Interviewer: The target is an NTF2 domain-containing protein from Spermatophyta: MDPDTVAKAFVEHYYNMFDSNRAGLANLYQDASMLTFEGQKTQGSQNIVAKLTALPFHQCKHHITTVDCQPSGPAGGMLVFVSGNLQLAGEQHALKFSQMFHLMPTPQGSYYVYNDIFRLNYA

The starting antibody Fv, numbered sequentially along each chain, is: VH: QVQLQQSGADLVRPGASVKLSCTASGFLLFLDAIHWVKQRPEQGLEWIGRITPFADTEKYAPKFQDKATLTADTSSNTAYLQLSSLTSEDTAVYYCGRFLQNSSWGQGTTLTVSS VL: DIVMTQSQKLMSTSVGDRVSITCKASQIVDDYLAWYQQKPGQSPKPLIYLASKRYTGVPDRFTGSGSGTDFTLTINNVQSDDLADYFCLQERTTPVTFGAGTKLELK

The two are predicted to dock like this:
Amino acid sequence: MDPDTVAKAFVEHYYNMFDSNRAGLANLYQDASMLTFEGQKTQGSQNIVAKLTALPFHQCKHHITTVDCQPSGPAGGMLVFVSGNLQLAGEQHALKFSQMFHLMPTPQGSYYVYNDIFRLNYA
Amino acid sequence: QVQLQQSGADLVRPGASVKLSCTASGFLLFLDAIHWVKQRPEQGLEWIGRITPFADTEKYAPKFQDKATLTADTSSNTAYLQLSSLTSEDTAVYYCGRFLQNSSWGQGTTLTVSS
Amino acid sequence: DIVMTQSQKLMSTSVGDRVSITCKASQIVDDYLAWYQQKPGQSPKPLIYLASKRYTGVPDRFTGSGSGTDFTLTINNVQSDDLADYFCLQERTTPVTFGAGTKLELK
């Protein structure tokens, strides 16, 4: 398995879905998943998608600058660190952001987002 | 909306090969594990195998190791089950699907092998 | 391979009744036990995962219980729409294995 190939595919899929059909992100989270968005913790796929859908990002575009990936230990997890710019419709300046995904395997070999941490970078 | 759309019913001769398809929408097949299951009326459900495209690996039940070949085309978001050297024992409904929390199943493909 | 045994092949019931369908695994599967419903001519429909958690859209009259090797699906207040085959499966390890099913019919 090539972690960098998986991480790049995941990141492309995640932000395309976020920007076009945010409710579809439910497929990437499970009951055990946790999101911390600007310090606010939310647990469970339904609650996480409700939080993301409620964000004031009605029309947005993520432009990815960097993607880093490494194994998260012997259990087959992957840490994926993303940095980039978030362009909101009607705003002149993009917002810089960082996001960390901790992907974990299921017993049947698929991956899901176990942990998710999002931060806007204010300089 | 998650959906797995399978190819239509097929009638084939003994000894031939067939390739059944399963196209995913609402999720990216490359990042998931796609399973195949055989169902016959009096014999219930049998797991054939799974494919994990991102890991480029396949796993098969021993009974199907020499019968089935699993492949995927990530550009078309489609998984395939190829069955070789067909016999009447291969007459069944074949499902593709996912297990665990994201369980979803295709509508099934009926394969009939007759002389 | 882990053998999944459903001892009841056929159960007859009436609307409003409470029905319990059992499933036994030949080895410990922790809580990786699922219950599926299947009606004639249809693909299996997921009901329960992780022994007791309902999939989205499944009515709360369906409850799963048990752990390890002994599991139960309980249907409270049976409806006519619940006429189907019900089977368990373990998804802890491969090969994924299925019970032979329990057919629920209305009398």

Designer: Every structure and binding outcome here is computed, not measured.

Interviewer: Would VH R98Q with VL E91H be expected to raise or lower binding?

Designer: Lower it, the prediction says. VH Arg98 hydrogen-bonds to target Asn27, and the VL Glu91 backbone to target Gln108. The mutant cannot be placed reliably, so its contacts are unknown, but shorter glutamine may not reach Asn27.

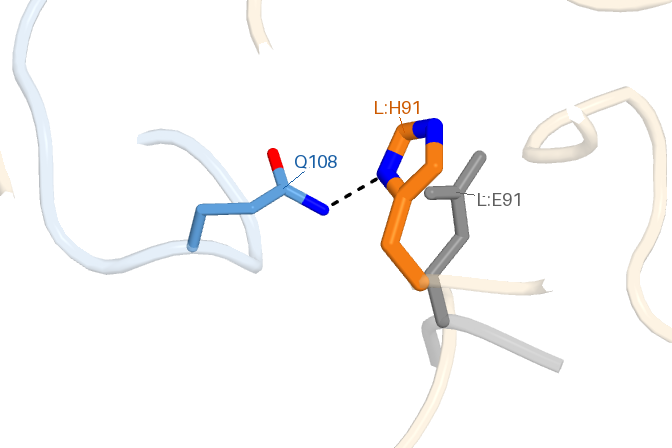
VL E91H near target Gln108, with the old side chain gray, the new orange and target residues blue. Only one of the repeated predictions is pictured each time, with dashes for its possible hydrogen bonds; a bond that most other predictions lack is treated as absent in the text.

Interviewer: VL E91W with VL T94L: keep, cut or indifferent?

Designer: Cut; predicted binding worsens. Both positions border target Gln108, which Thr94 only grazes. The docking is uncertain, but larger hydrophobic side chains may crowd that polar residue.

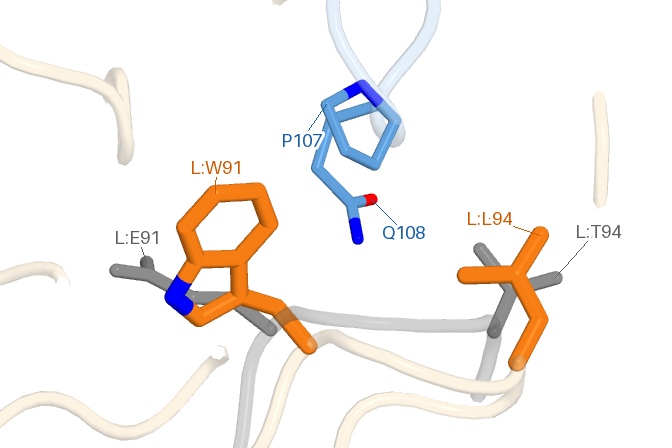
VL E91W and T94L, overlaid on the earlier pose, near target Pro107 and Gln108.

Interviewer: With VH L28Y and VH N102L, does the antibody hold on as well?

Designer: No, it is predicted to hold less well. VH Leu28 rests against target His13, and VH Asn102 hydrogen-bonds to the backbone of target Asn27. No dependable pose emerges, though leucine has no polar side chain to offer that backbone.

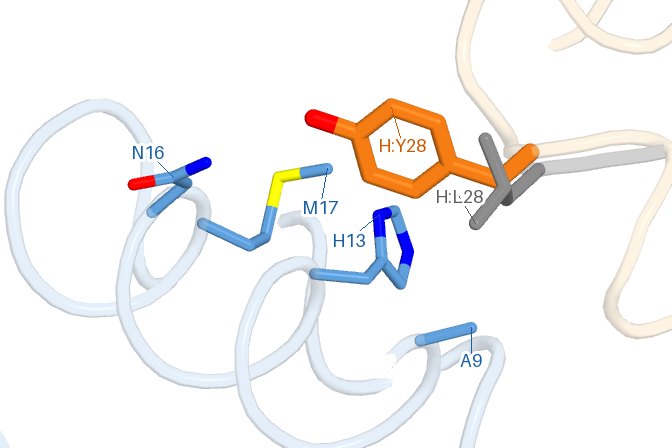
VH L28Y, overlaid on the earlier pose, near target His13 and Met17.

Interviewer: Does VH L31V with VL K53R improve predicted binding?

Designer: Yes, in the prediction, making this the best design so far. In CDR-H1, Leu31 touches target Phe10 and His13; Val31 instead meets target Leu28 and Tyr111, bonding backbone to backbone with the latter. VH Ala33 and His35 gain hydrogen bonds too, although VH Phe54 loses some contacts. VL Arg53 preserves the salt bridge to target Asp31. Smaller valine may let the loop settle closer, but either swap could be responsible.

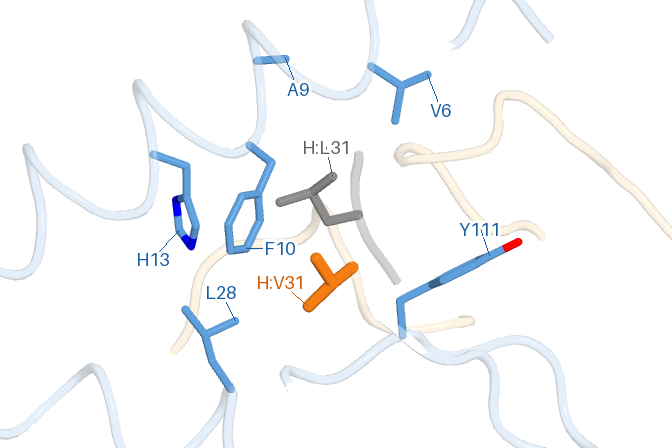
VH L31V among target Phe10, His13, Leu28 and Tyr111.

Interviewer: Classify VH H35Q with VH N102Y: enhancing, neutral or detrimental?

Designer: Strongly detrimental to predicted affinity. VH His35 lies against target Gln108 and hydrogen-bonds to its backbone, while VH Asn102 bonds to target Asn27. Both replacements can form hydrogen bonds, so geometry may be the problem, but the mutant's placement is too uncertain to tell.

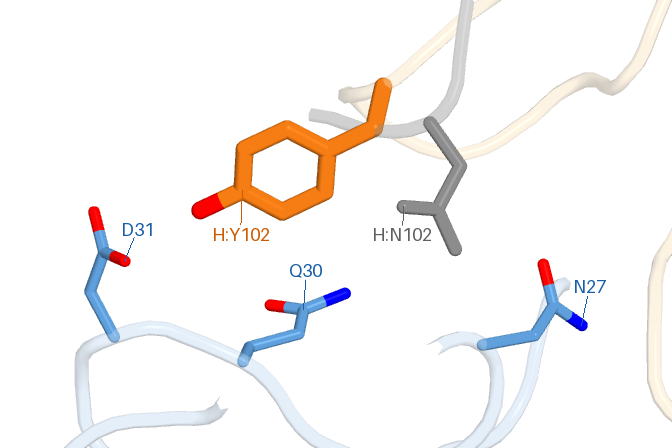
VH N102Y, overlaid on the earlier pose, near target Asn27, Gln30 and Asp31.

Interviewer: Would VH A55Y with VH L100M be predicted to make a stronger or weaker binder?

Designer: Much weaker, as modelled, with no trustworthy pose. VH Ala55 just brushes target Met1 and Tyr111, and VH Leu100 leans on target Thr106 and Gln108. There may be little room for a ring or a longer chain.

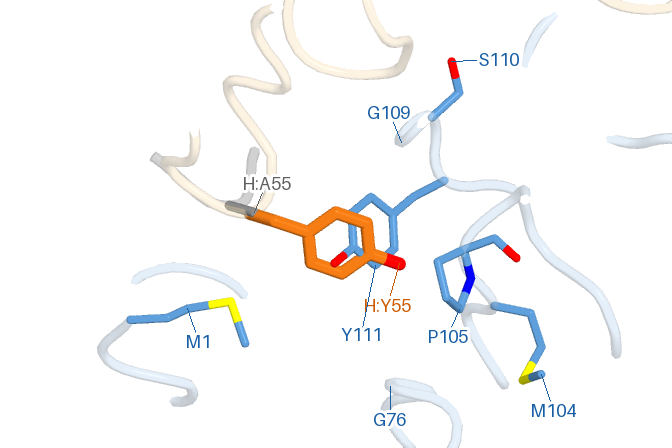
VH A55Y, overlaid on the earlier pose, near target Met1, Gly109 and Tyr111.

Interviewer: Is VH H35P with VH R50M predicted to raise or lower binding?

Designer: It is expected to lower it sharply. VH His35 and Arg50 hydrogen-bond to the target loop's backbone at Gln108, and Arg50 also at Pro107. The new arrangement is unresolved, but neither replacement side chain can donate those bonds.

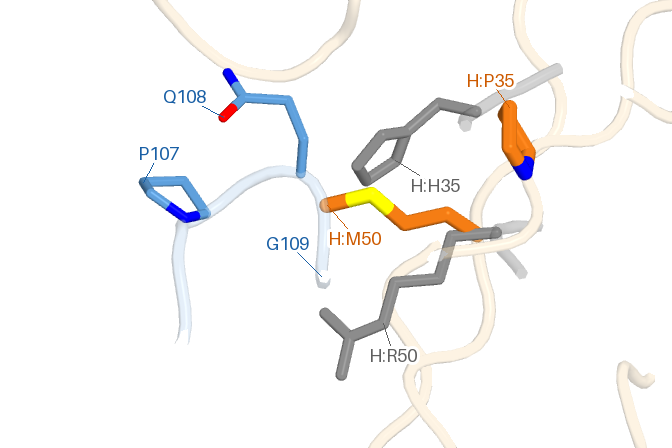
VH R50M and H35P near target Pro107, Gln108 and Gly109.

Interviewer: Your call on VH H35L with VH F54L?

Designer: Cut; predicted binding falls steeply. VH Phe54, in CDR-H2, nestles against target Val6, Phe10 and Tyr111. Leucine may underfill that hydrophobic patch, and at 35 it cannot reproduce histidine's hydrogen bond. Both ideas remain guesses without a reliable structure.

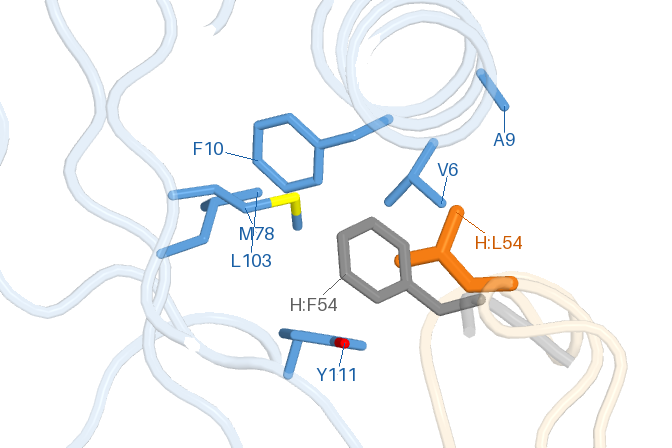
VH F54L among target Val6, Phe10, Met78, Leu103 and Tyr111.

Interviewer: Does the mutant with VH D32A and VL Y32F hold on as well?

Designer: No, far less well in the model, and its position is doubtful. VH Asp32 hydrogen-bonds to target Asn27, and VL Tyr32 covers target Pro107. Phenylalanine retains the ring, so I suspect the loss of aspartate's polar group, though the swaps aren't separated.

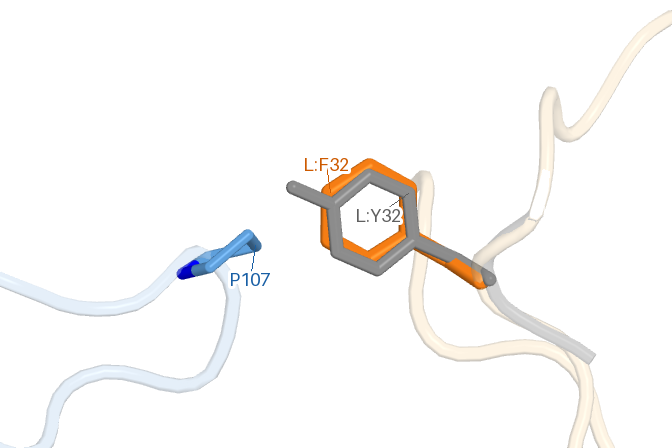
VL Y32F, overlaid on the earlier pose, beside target Pro107.

Interviewer: Does VH F54W with VH F99Y improve modelled binding?

Designer: No, predicted binding is much worse. VH Phe54 occupies that hydrophobic patch, and VH Phe99 lies against target Gln108. With no clear pose, I can only suggest that the patch suits phenylalanine's particular shape.

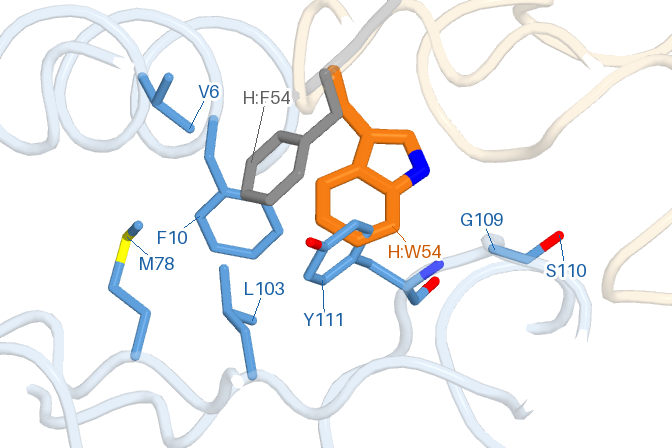
VH F54W, overlaid on the earlier pose, among target Val6, Phe10, Met78 and Tyr111.

Interviewer: How would you classify VH F30T with VL Y32W?

Designer: Highly detrimental, by prediction. VH Phe30 spans Ala9, Phe10 and His13 on a target helix. Threonine would probably cover less of it, and tryptophan may fit poorly against target Pro107, but the mutant's contacts are undetermined.

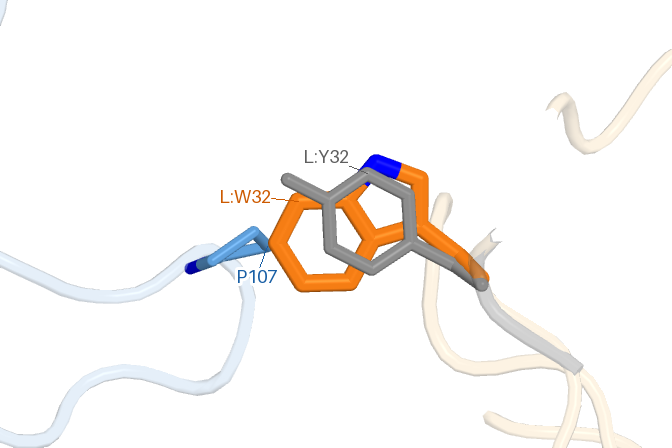
VL Y32W, overlaid on the earlier pose, beside target Pro107.

Interviewer: Stronger or weaker with VH F27L and VH F30W?

Designer: Far weaker, computationally, and without a settled pose. VH Phe27 loses the ring that touches target Asn27, while VH Phe30 grows beside the helix. As with 54, shape may matter more than size.

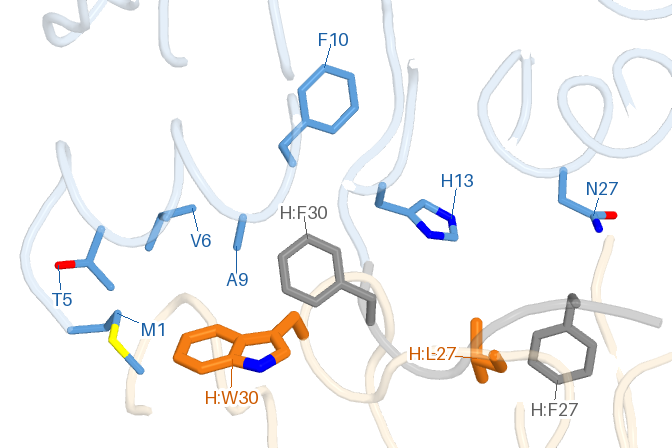
VH F30W and F27L near target Ala9, Phe10, His13 and Asn27.

Interviewer: Would VH F99I with VL Y49S be expected to raise or lower binding?

Designer: Lower it greatly, by the prediction. VH Phe99 contacts target Gln108, whereas framework VL Tyr49 only skims target Asp31. Removing both rings might loosen the antibody's own loops, but the pose is unreliable and the contacts explain little.

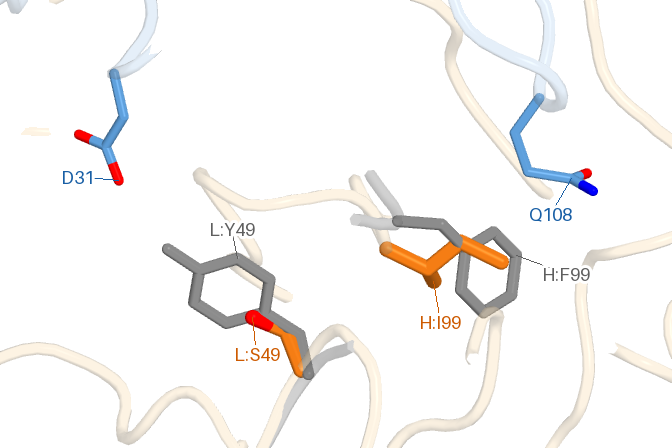
VH F99I and VL Y49S, overlaid on the earlier pose, near target Asp31 and Gln108.

Interviewer: VH L28Y with VH N102L again, now on the best design so far: keep or cut?

Designer: Cut; predicted binding drops heavily, and placement is again uncertain. VH Leu28 here touches target Met17 as well as His13. Tyrosine may disturb that fit, while leucine at 102 still forfeits the polar side chain facing target Asn27.

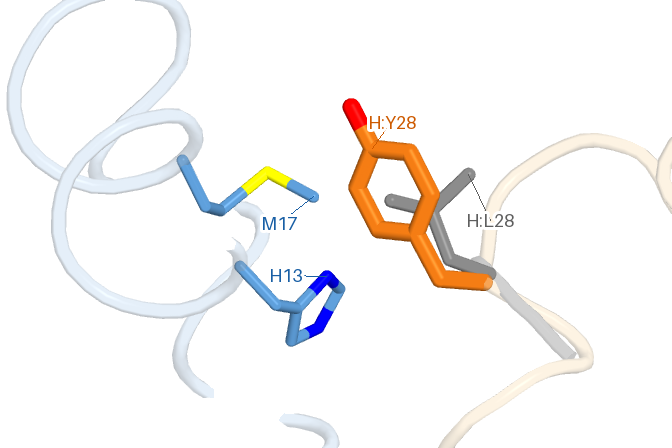
VH L28Y, overlaid on the earlier pose, near target His13 and Met17.

Interviewer: With VH V31I and VH L100G, does it hold on as well?

Designer: Yes, and far better in the prediction; this becomes the best design so far. VH Ile31 trades valine's contact with target Leu28 for Phe10 and retains the backbone bond to Tyr111. VH Gly100 gives up Leu100's contact with target Thr106 and scarcely meets Gln108. VH Phe30 gains target Val6, VH Phe54 exchanges Phe10 for Met78, and VH Leu28 leaves Met17. Isoleucine may fill its space better, or glycine may relieve crowding in CDR-H3; neither earns the credit alone.

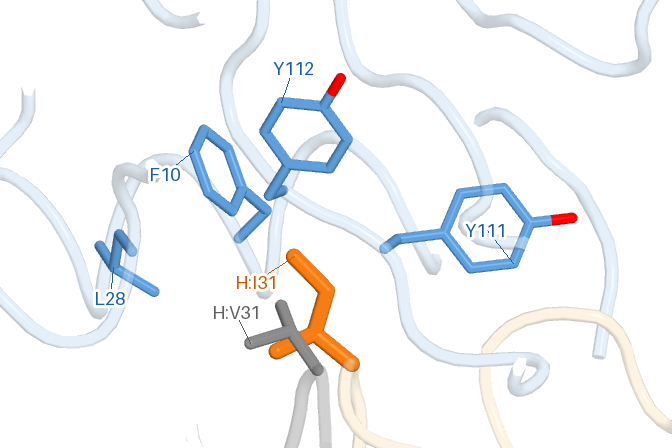
VH V31I among target Phe10, Leu28 and Tyr111.

Interviewer: Does VH D32Q with VH T52S improve computed binding?

Designer: Yes, predicted binding improves, and both carry into the best design so far. VH Asp32, by now bonded to target Ser110, becomes a glutamine that bonds to the backbone of target Asn27. VH Ser52 keeps threonine's bond to the target Gly109 backbone but sheds its Tyr111 contact, and VL Tyr49 settles against target Asp31. Glutamine's longer, neutral side chain may suit a backbone partner, though serine could contribute too.

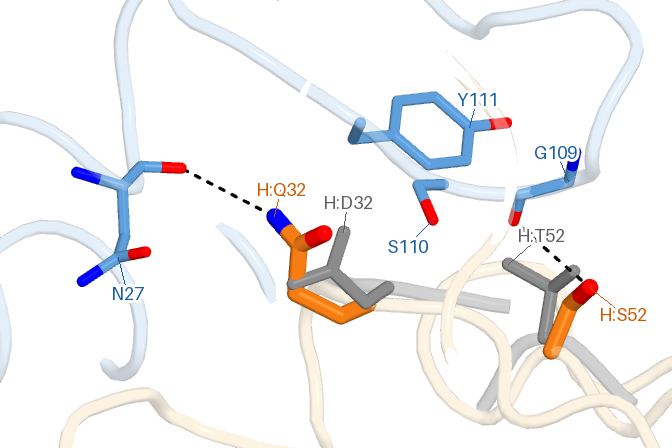
VH D32Q and T52S near target Asn27, Gly109, Ser110 and Tyr111.

Interviewer: Is VH A55L with VH F99A enhancing, neutral or detrimental?

Designer: Detrimental to predicted affinity, so neither stays. VH Leu55 presses on target Tyr111, which alanine hardly reaches, and VH Ala99 still touches target Gln108. However, VH Phe54 loses target Leu103, and VL Arg53 lies less snugly on target Asp31. Bulk at 55 may displace its neighbour, or Phe99 may support CDR-H3.

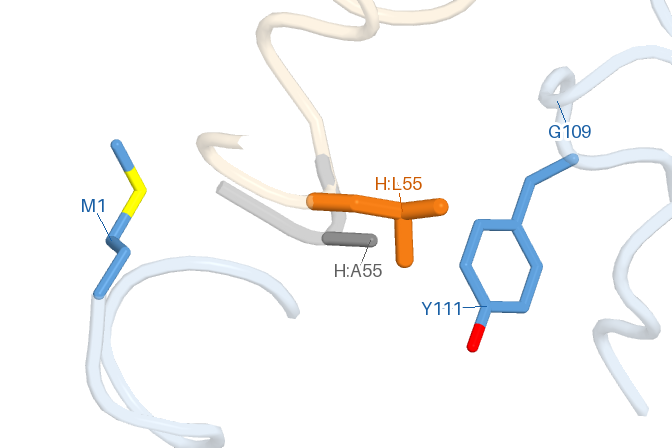
VH A55L near target Met1, Gly109 and Tyr111.

Interviewer: Which design comes out best overall?

Designer: The one carrying VH L31I, D32Q, T52S and L100G with VL K53R. It has a confidently modelled interface and far better predicted binding than the start: VH: QVQLQQSGADLVRPGASVKLSCTASGFLLFIQAIHWVKQRPEQGLEWIGRISPFADTEKYAPKFQDKATLTADTSSNTAYLQLSSLTSEDTAVYYCGRFGQNSSWGQGTTLTVSS VL: DIVMTQSQKLMSTSVGDRVSITCKASQIVDDYLAWYQQKPGQSPKPLIYLASRRYTGVPDRFTGSGSGTDFTLTINNVQSDDLADYFCLQERTTPVTFGAGTKLELK

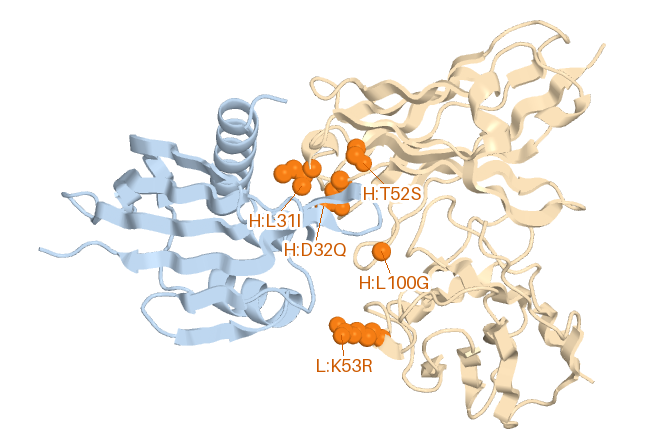
The final complex, with the target pale blue, the binder pale orange and side chains differing from the start as orange spheres.

Interviewer: What does this target want from a binder?

Designer: The predictions favor hydrophobic side chains of the right shape: VH Phe30 on target Val6 and Ala9, VH Ile31 on Phe10, Leu28 and Tyr111, and VH Phe54 on Val6, Met78, Leu103 and Tyr111.

They also favor hydrogen bonds to the target backbone from Pro107 to Gly109, supplied by VH His35, Arg50 and Ser52, with VH Phe99 and VL Tyr32 and Glu91 flanking that loop. Target Asn27 takes polar partners in VH Gln32, Arg98 and Asn102, and target Asp31 a positive charge at VL 53.

Since every swap comes paired, single-position advice is tentative. Still, the predictions argue against removing those hydrogen bonds, replacing the interface phenylalanines, or adding bulk at VH 28, 55 and 100.